# Fitting a nanobody to a glutaredoxin surface

The surface covered by this nanobody centres on a tryptophan-bearing loop, the proline that begins the next helix, and neighbouring loops that contain glycine. It belongs to a glutaredoxin domain-containing protein. All structures and binding outcomes here come from computation, not from measurement.

Target sequence: MKVKVYSTEWCPWCTKVKEWLKENKVKFEEKNVGEDQKAAIEMIEKTGQRGVPVTIYTDKKGKENVIIGYNVAELEKIKG

Starting nanobody: EVQLVESGGGLVQAGDSLRLSCTASGRTIDDYVMAWFRQAPGKEREFVSVIQALGGRTDYADSVRGRFSISADSAKNTVYLQMNSLKPEDTAVYYCAVVDSRYVGNVRTAGAYDHWGQGTQVTVSS

Predicted structure:
Amino acid sequence: MKVKVYSTEWCPWCTKVKEWLKENKVKFEEKNVGEDQKAAIEMIEKTGQRGVPVTIYTDKKGKENVIIGYNVAELEKIKG
Amino acid sequence: EVQLVESGGGLVQAGDSLRLSCTASGRTIDDYVMAWFRQAPGKEREFVSVIQALGGRTDYADSVRGRFSISADSAKNTVYLQMNSLKPEDTAVYYCAVVDSRYVGNVRTAGAYDHWGQGTQVTVSS
């Protein structure tokens, strides 16, 4: 399972996504798009999203899935 | 669209305090990163302080850290800048500015912000 979160420190919903992942014991890589222009471009190119948070996870079948915003129903899918 | 109105500026003596207000209409301040910038005559606009109202995160320019305090009152849709121990060097027009928290870049740069108030003059005499 590979999980990546595009975030900034100035977005409270990014904080909520990261808190949810930690509470649910999901390991993730964080990409700070406010500090790292390459990360911002990567997010836009991979997902079409200009805003954070954006979560990408690779499921058991090897498919990348995109979760836009703080969405617990979609985040729950990471666990299964 | 959001509208911003600053108030609270004035003429004071060195060592005095002032509190600036920035009231937003159109959208809740909880959605924004909100900052104060200032511009003295002949100088570029410089970062003063920033807050994200919902999360409570704040930051300050080194020149004002420990003297200025930024806060938010979401019920009044207003951000405050409490300015203590004012110095003549603090003399400037003070502007508030906002950007949606989802799209924020470098919070210390004026280019990060989409909407600006008209400004309020602060003059500190020696």

Residues are numbered sequentially along each chain, not by an antibody scheme. Every swap is in the binder, and each mutant is built on and compared with the current lead, the best design so far.

## CDR3 and its CDR2 neighbours

The first mutant is p.Tyr103Asn + p.Val104Glu. In CDR3, Tyr103 rests against target Arg50 and Gly51, while Val104 grazes target Thr8 and Trp10. This variant is predicted to lose a great deal of affinity, and it cannot be placed reliably on the target. Losing an aromatic ring or adding a charge that needs water could each be responsible.

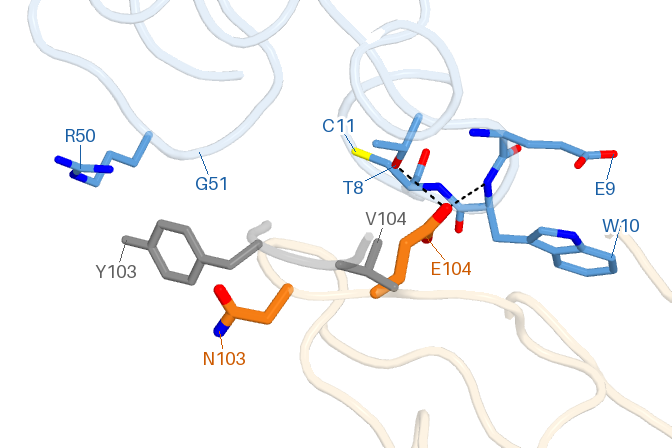
The p.Tyr103Asn + p.Val104Glu swaps, with old side chains in gray, new ones in orange, and target residues including Thr8, Trp10, Arg50 and Gly51 in blue. Throughout, dashed lines are the polar contacts of just the one model drawn; the text follows the consensus of the predictions, so the two can differ.

In p.Arg57His + p.Tyr103Trp, the same tyrosine changes along with CDR2's Arg57, which lies against target Glu9 and Trp10 and forms a salt bridge with the glutamate. Applied to the current lead, the pair strongly disfavors predicted binding. No dependable pose emerges. Histidine, shorter and mostly neutral, is probably a poor partner for Glu9, though the bulkier tryptophan may also matter.

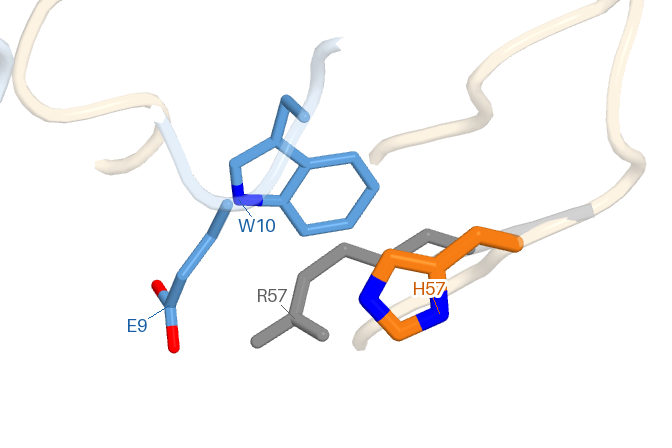
The p.Arg57His swap beside target Glu9 and Trp10.

The mutant p.Val104Phe + p.Gly105Glu alters lightly engaged CDR3 residues: Val104 skims target Thr8 and Trp10, and Gly105 skims target Gly34. Its computed binding trails that of the current lead, and its placement is uncertain. This stretch of loop may have little room for larger side chains, or may need glycine's flexibility.

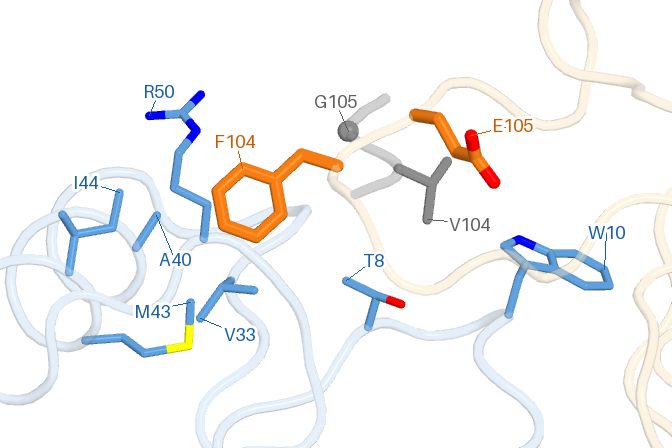
The p.Val104Phe + p.Gly105Glu swaps with target Thr8, Trp10, Val33, Ala40, Met43 and Arg50.

Next comes p.Gln52Leu + p.Tyr103Trp. Gln52 in CDR2 sits against target Trp10 and Pro12, and Tyr103 against target Arg50 and Gly51. Once these swaps are introduced, the nanobody is expected to be a much weaker binder. There is no trustworthy pose to inspect, but leucine gives up an amide that can hydrogen-bond, and tryptophan may not fit where tyrosine does.

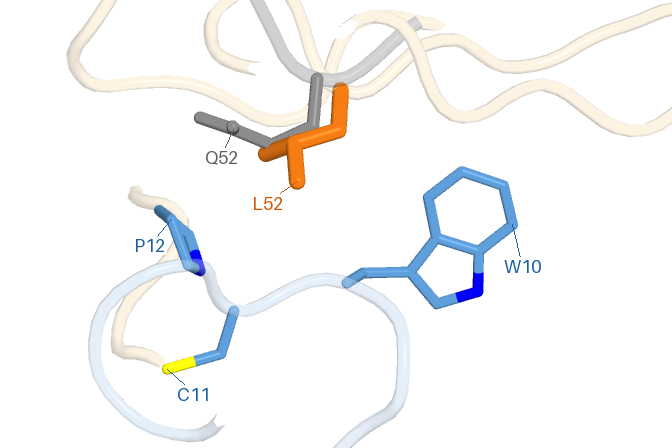
The p.Gln52Leu swap near target Trp10, Cys11 and Pro12.

With p.Arg102Ile + p.Tyr103Phe, the tyrosine loses only its hydroxyl, while Arg102, whose backbone hydrogen-bonds to that of target Val52, becomes isoleucine. Predicted binding goes down sharply, leaving no clear pose. A backbone bond needs no particular side chain, but a β-branched residue could bend the loop away from it. The missing hydroxyl cannot be ruled out either.

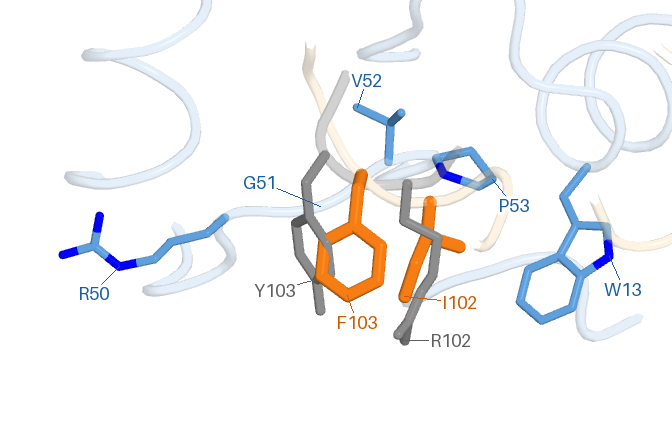
The p.Arg102Ile + p.Tyr103Phe swaps among target Trp13, Arg50, Gly51, Val52 and Pro53.

## The CDR2 tip and target Pro12

In p.Gly55Ile + p.Asn106Asp, both original residues are peripheral: Gly55 in CDR2 just reaches target Pro12, and Asn106 in CDR3 just reaches target Gly34. The variant gains substantial predicted affinity and becomes the current lead. Ile55 now lies against target Trp10 and Pro12, whereas Asp106 still only brushes Gly34. A hydrophobic side chain covering those rings is the likeliest explanation, although neither swap is tested alone.

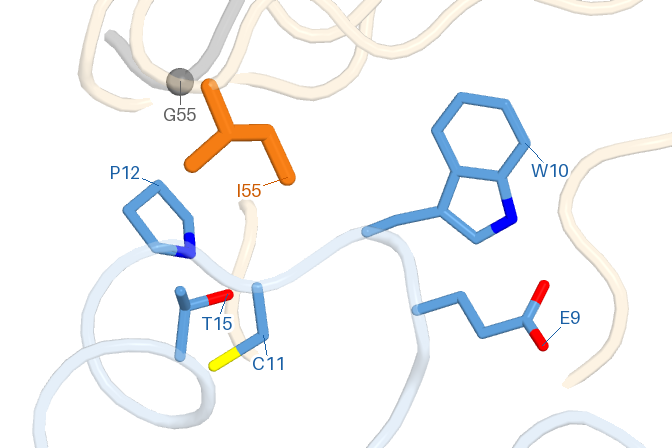
The p.Gly55Ile swap with target Glu9, Trp10, Cys11, Pro12 and Thr15.

The mutant p.Ile55Pro + p.Tyr103Arg replaces that isoleucine and also Tyr103, which in this lead only grazes target Thr8 and Val52. The combination heavily disfavors modelled binding and yields no reliable pose. Proline may distort the CDR2 turn and uncover the target's rings. The tyrosine, despite its slight contact, might help shape CDR3.

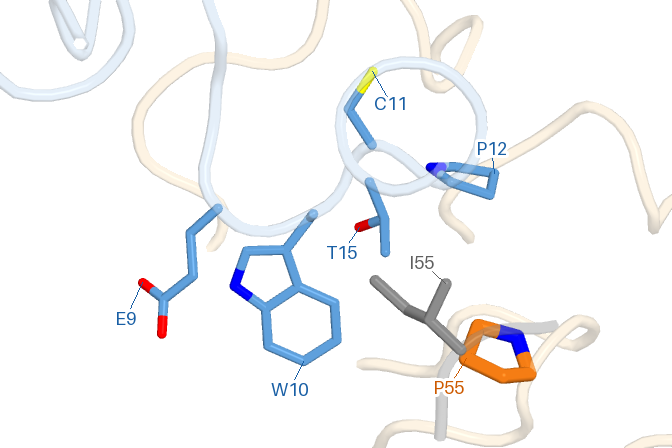
The p.Ile55Pro swap near target Trp10, Pro12 and Thr15.

In p.Ile55Phe + p.Gly105Glu, the isoleucine on target Trp10 and Pro12 changes together with a glycine that lightly meets target Val33 and Gly34. Predicted binding falls far behind that of the current lead. Phe55 keeps Pro12 but trades Trp10 for target Thr15, and Glu105 finds no lasting partner. Binder Ser101 and Tyr103 settle on target Pro12 and Gly51, respectively, while binder Val104 leaves target Val33 and Gly51. The ring seems a poorer fit than isoleucine, and glutamate may displace CDR3.

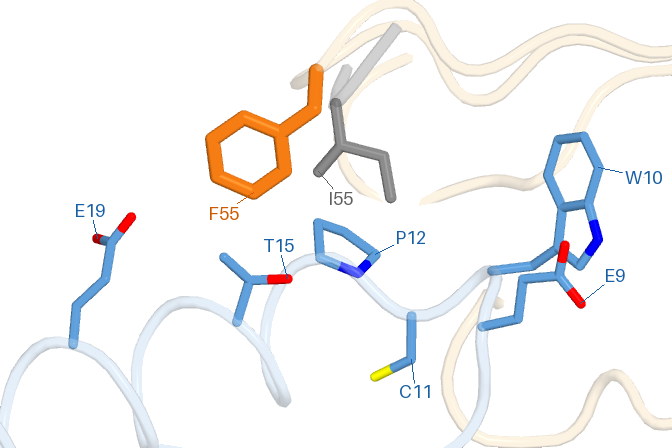
The p.Ile55Phe swap with target Trp10, Pro12, Thr15 and Glu19.

The pair p.Gln52Asn + p.Asp106Ser shortens the glutamine lying on target Trp10 and Pro12, and the aspartate at the edge of target Gly34. With these swaps, the nanobody becomes a weaker binder in the prediction. Asn52 stays on Pro12 and hydrogen-bonds to the backbone of Trp10 but no longer packs against it, while Ser106 remains marginal. The new bond apparently does not repay the lost packing.

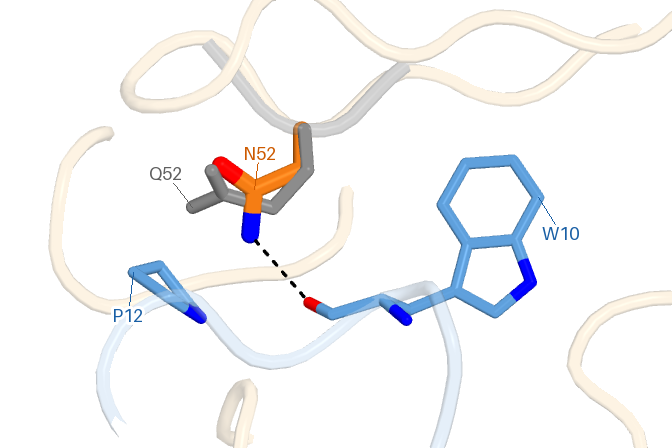
The p.Gln52Asn swap beside target Trp10 and Pro12.

## Around target Trp10 and Trp13

In p.Val50Phe + p.Ser101Phe, CDR2's Val50 starts out against target Trp10, and CDR3's Ser101 makes only glancing contact with target Thr8, Trp10, Cys11 and Pro12. Computed binding goes up, and this mutant becomes the current lead. Phe50 stays on Trp10, and Phe101 covers target Cys11, Pro12 and Trp13. Binder Val104 also gains target Ala40, Met43 and Arg50, although binder Asp59 leaves Trp10. The rings plausibly fill space along a largely nonpolar surface, but their separate contributions are unknown.

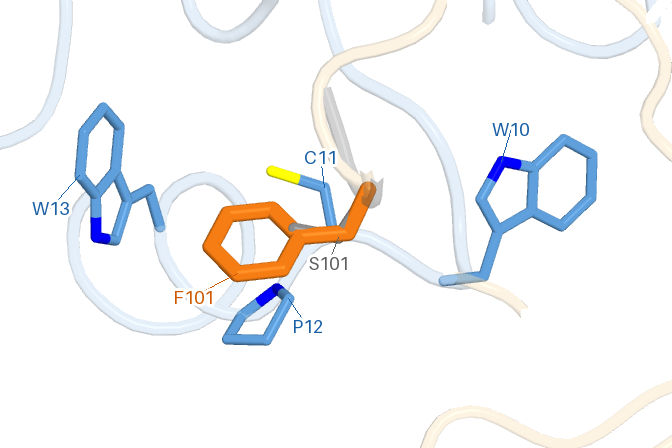
The p.Ser101Phe swap with target Trp10, Cys11, Pro12 and Trp13.

The mutant p.Val33Ala + p.Phe50Val trims the binder's own Val33, in CDR1, and its Phe50, both of which press on target Trp10. It is predicted to lose much of its affinity, and no convincing pose is found. Earlier leads dock with valine at binder position 50, so the alanine, or the combined loss of bulk around the tryptophan, is the likely cause.

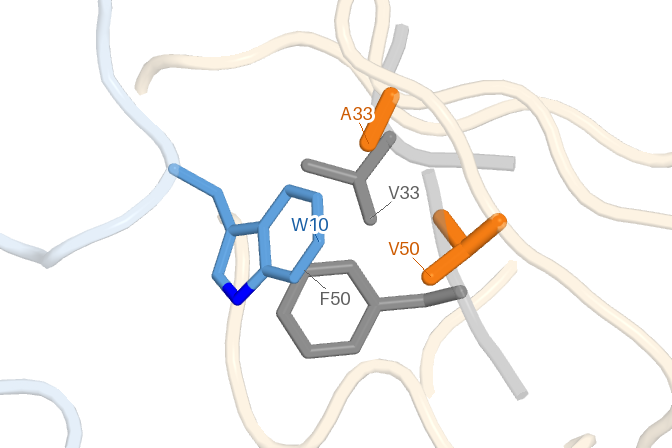
The p.Val33Ala + p.Phe50Val swaps around target Trp10.

In p.Arg57Asn + p.Tyr103Val, the outgoing arginine pairs with target Glu9 and leans on Trp10, while the tyrosine skims target Thr8, Trp10 and Val52. Applied to the current lead, these swaps greatly disfavor predicted binding. The pose is unresolved, but asparagine cannot form a salt bridge, and valine may not support CDR3 as tyrosine does.

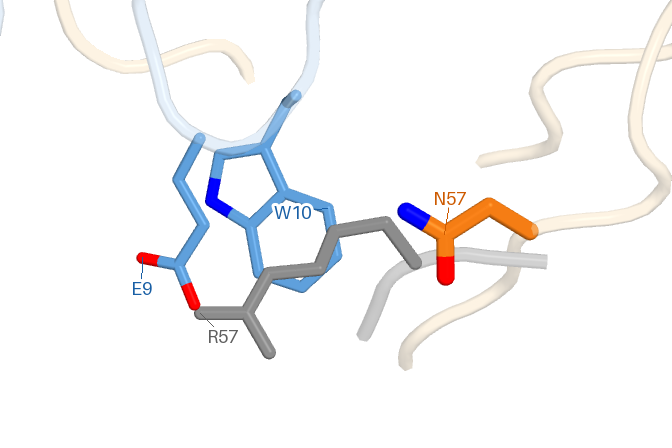
The p.Arg57Asn swap near target Glu9 and Trp10.

The mutant p.Phe50Arg + p.Tyr103Trp changes the same lightly engaged tyrosine and the phenylalanine on target Trp10. Its expected binding lags far behind the current lead's, with no credible placement. Burying a charge beside Trp10 is probably costly, though every mutant carrying binder Trp103 fares badly, whatever its other swap.

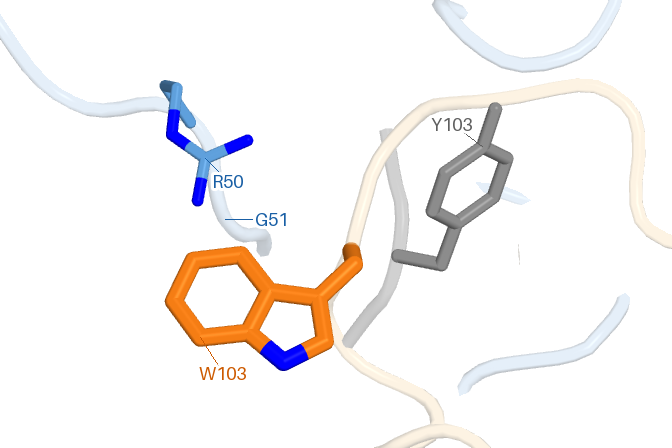
The p.Tyr103Trp swap beside target Arg50 and Gly51.

## The rim and centre of the interface

In p.Asp106Asn + p.Asp114Ala, CDR3 sheds negative charge. Asp106 by now shares a backbone hydrogen bond with target Gly34, and Asp114 has no persistent target contact. Once both are replaced, the nanobody is predicted to be a tighter binder, and it becomes the current lead. The restored Asn106 merely brushes target Trp10, Gly34 and Glu35, and Ala114 remains unengaged, so contacts do not explain the gain. Reduced repulsion from target Glu35 is one possibility.

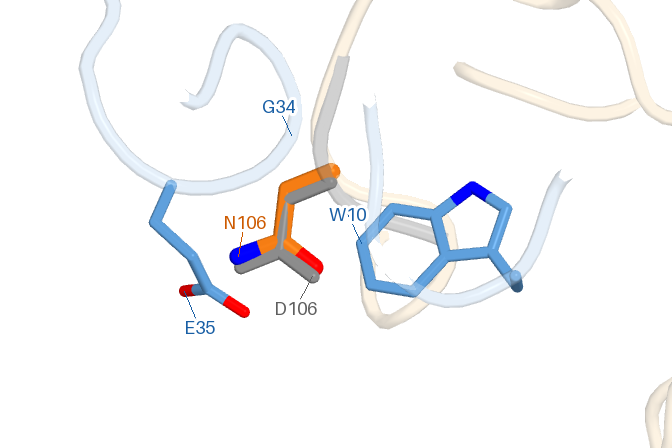
The p.Asp106Asn swap with target Trp10, Gly34 and Glu35.

The pair p.Phe101Tyr + p.Val104His adds polar groups to CDR3. Phe101 covers target Cys11, Pro12 and Trp13, and Val104 nestles among target Val33, Ala40, Met43, Arg50 and Gly51. Modelled binding goes down steeply, and the pose shifts. Tyr101 lies on target Cys11 and Val52, with a backbone hydrogen bond to Thr8, while His104 moves to target Gly34 and Glu35.

Elsewhere in this mutant, binder Asp31 hydrogen-bonds to target Trp13, which binder Leu54 also meets. Binder Gln52 exchanges packing on target Pro12 for a bond to the Trp10 backbone, binder Ile55 leaves Trp10, and the salt bridge to target Glu9 breaks. The more polar side chains probably suit the nonpolar sites poorly, and the new hydrogen bonds do not appear to compensate.

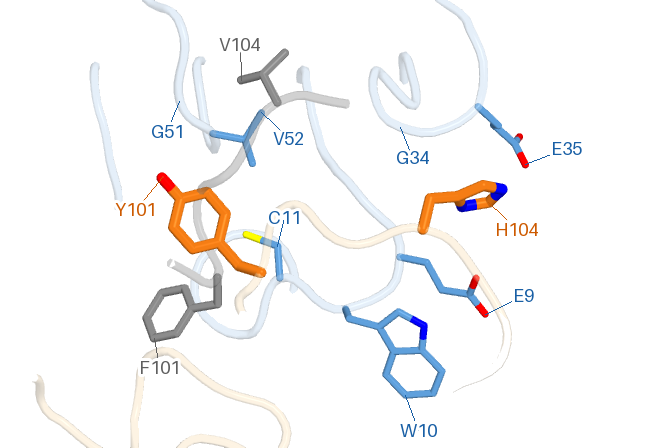
The p.Phe101Tyr + p.Val104His swaps among target Trp10, Cys11, Gly34, Glu35, Gly51 and Val52.

In CDR2, p.Gln52Leu + p.Leu54Lys replaces the glutamine on target Trp10 and Pro12 and the leucine on Pro12. The variant suffers a large loss of predicted affinity and has no settled pose. Lysine puts a charge near the nonpolar proline, and branched leucine may not reproduce glutamine's fit.

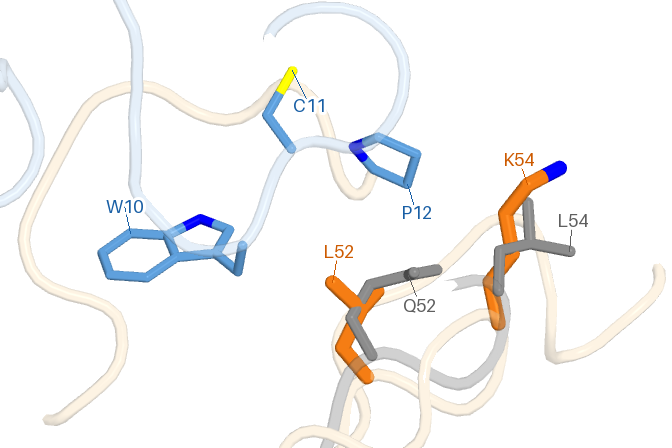
The p.Gln52Leu + p.Leu54Lys swaps with target Trp10, Cys11 and Pro12.

The mutant p.Phe101Asn + p.Asn106Asp changes the ring over target Cys11, Pro12 and Trp13, and the asparagine bordering target Trp10, Gly34 and Glu35. On the current lead, it strongly disfavors computed binding, and the complex cannot be modelled with confidence. A small amide probably cannot replace the ring's packing. Aspartate at binder position 106 is present in earlier leads, making it the less likely main cause.

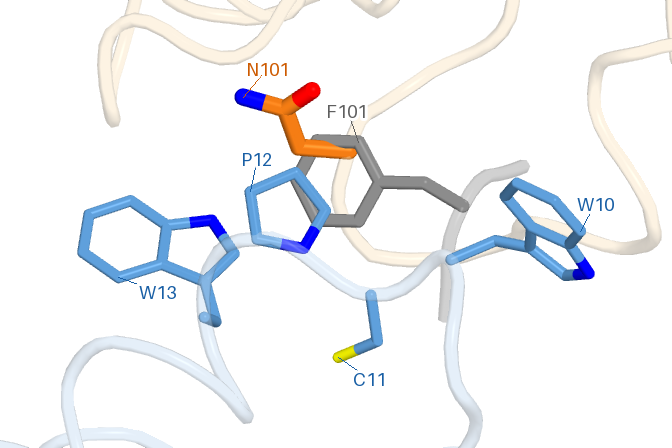
The p.Phe101Asn swap near target Trp10, Cys11, Pro12 and Trp13.

## The whole interface

The best design overall carries p.Val50Phe + p.Gly55Ile + p.Ser101Phe + p.Asp114Ala, with binder position 106 back at its original asparagine. It is predicted to bind far better than the starting nanobody, and its interface is modelled with confidence.

Final nanobody: EVQLVESGGGLVQAGDSLRLSCTASGRTIDDYVMAWFRQAPGKEREFVSFIQALIGRTDYADSVRGRFSISADSAKNTVYLQMNSLKPEDTAVYYCAVVDFRYVGNVRTAGAYAHWGQGTQVTVSS

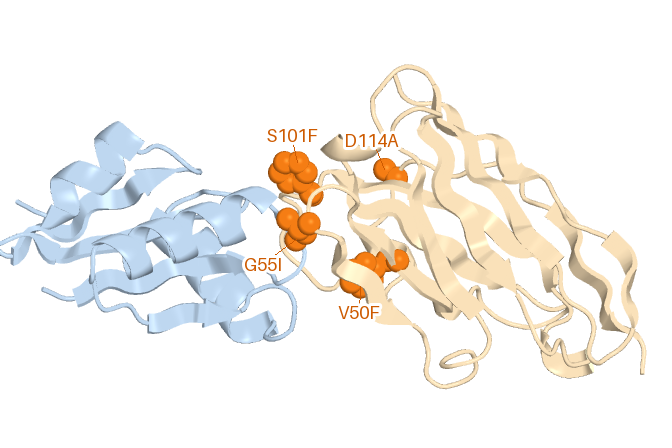
The whole final complex, with the target in pale blue, the binder in pale orange, and side chains that differ from the start as orange spheres.

The predictions favor a binder that encloses target Trp10 and Pro12. Binder Val33, Phe50, Leu54, Ile55 and Val107 supply the hydrophobic lining, with a full-length glutamine at position 52. In CDR3, they favor a nonpolar ring at 101 over target Cys11, Pro12 and Trp13, and a compact hydrophobic residue at 104 against target Val33, Ala40 and Met43.

Polar contacts frame this core. Binder Arg57 and Arg108 form salt bridges with target Glu9 and Glu35, respectively, and binder Arg102 and Gly105 make backbone hydrogen bonds with target Val52 and Val33.

The predictions argue against shrinking or charging the hydrophobic lining, placing proline or phenylalanine at binder position 55, adding polarity at 101 or 104, putting glutamate at 105, or removing Arg57. They also favor keeping binder Tyr103 despite its light contact, since every mutant lacking it fares much worse. Because all swaps come in pairs, each preference at a single position remains an inference.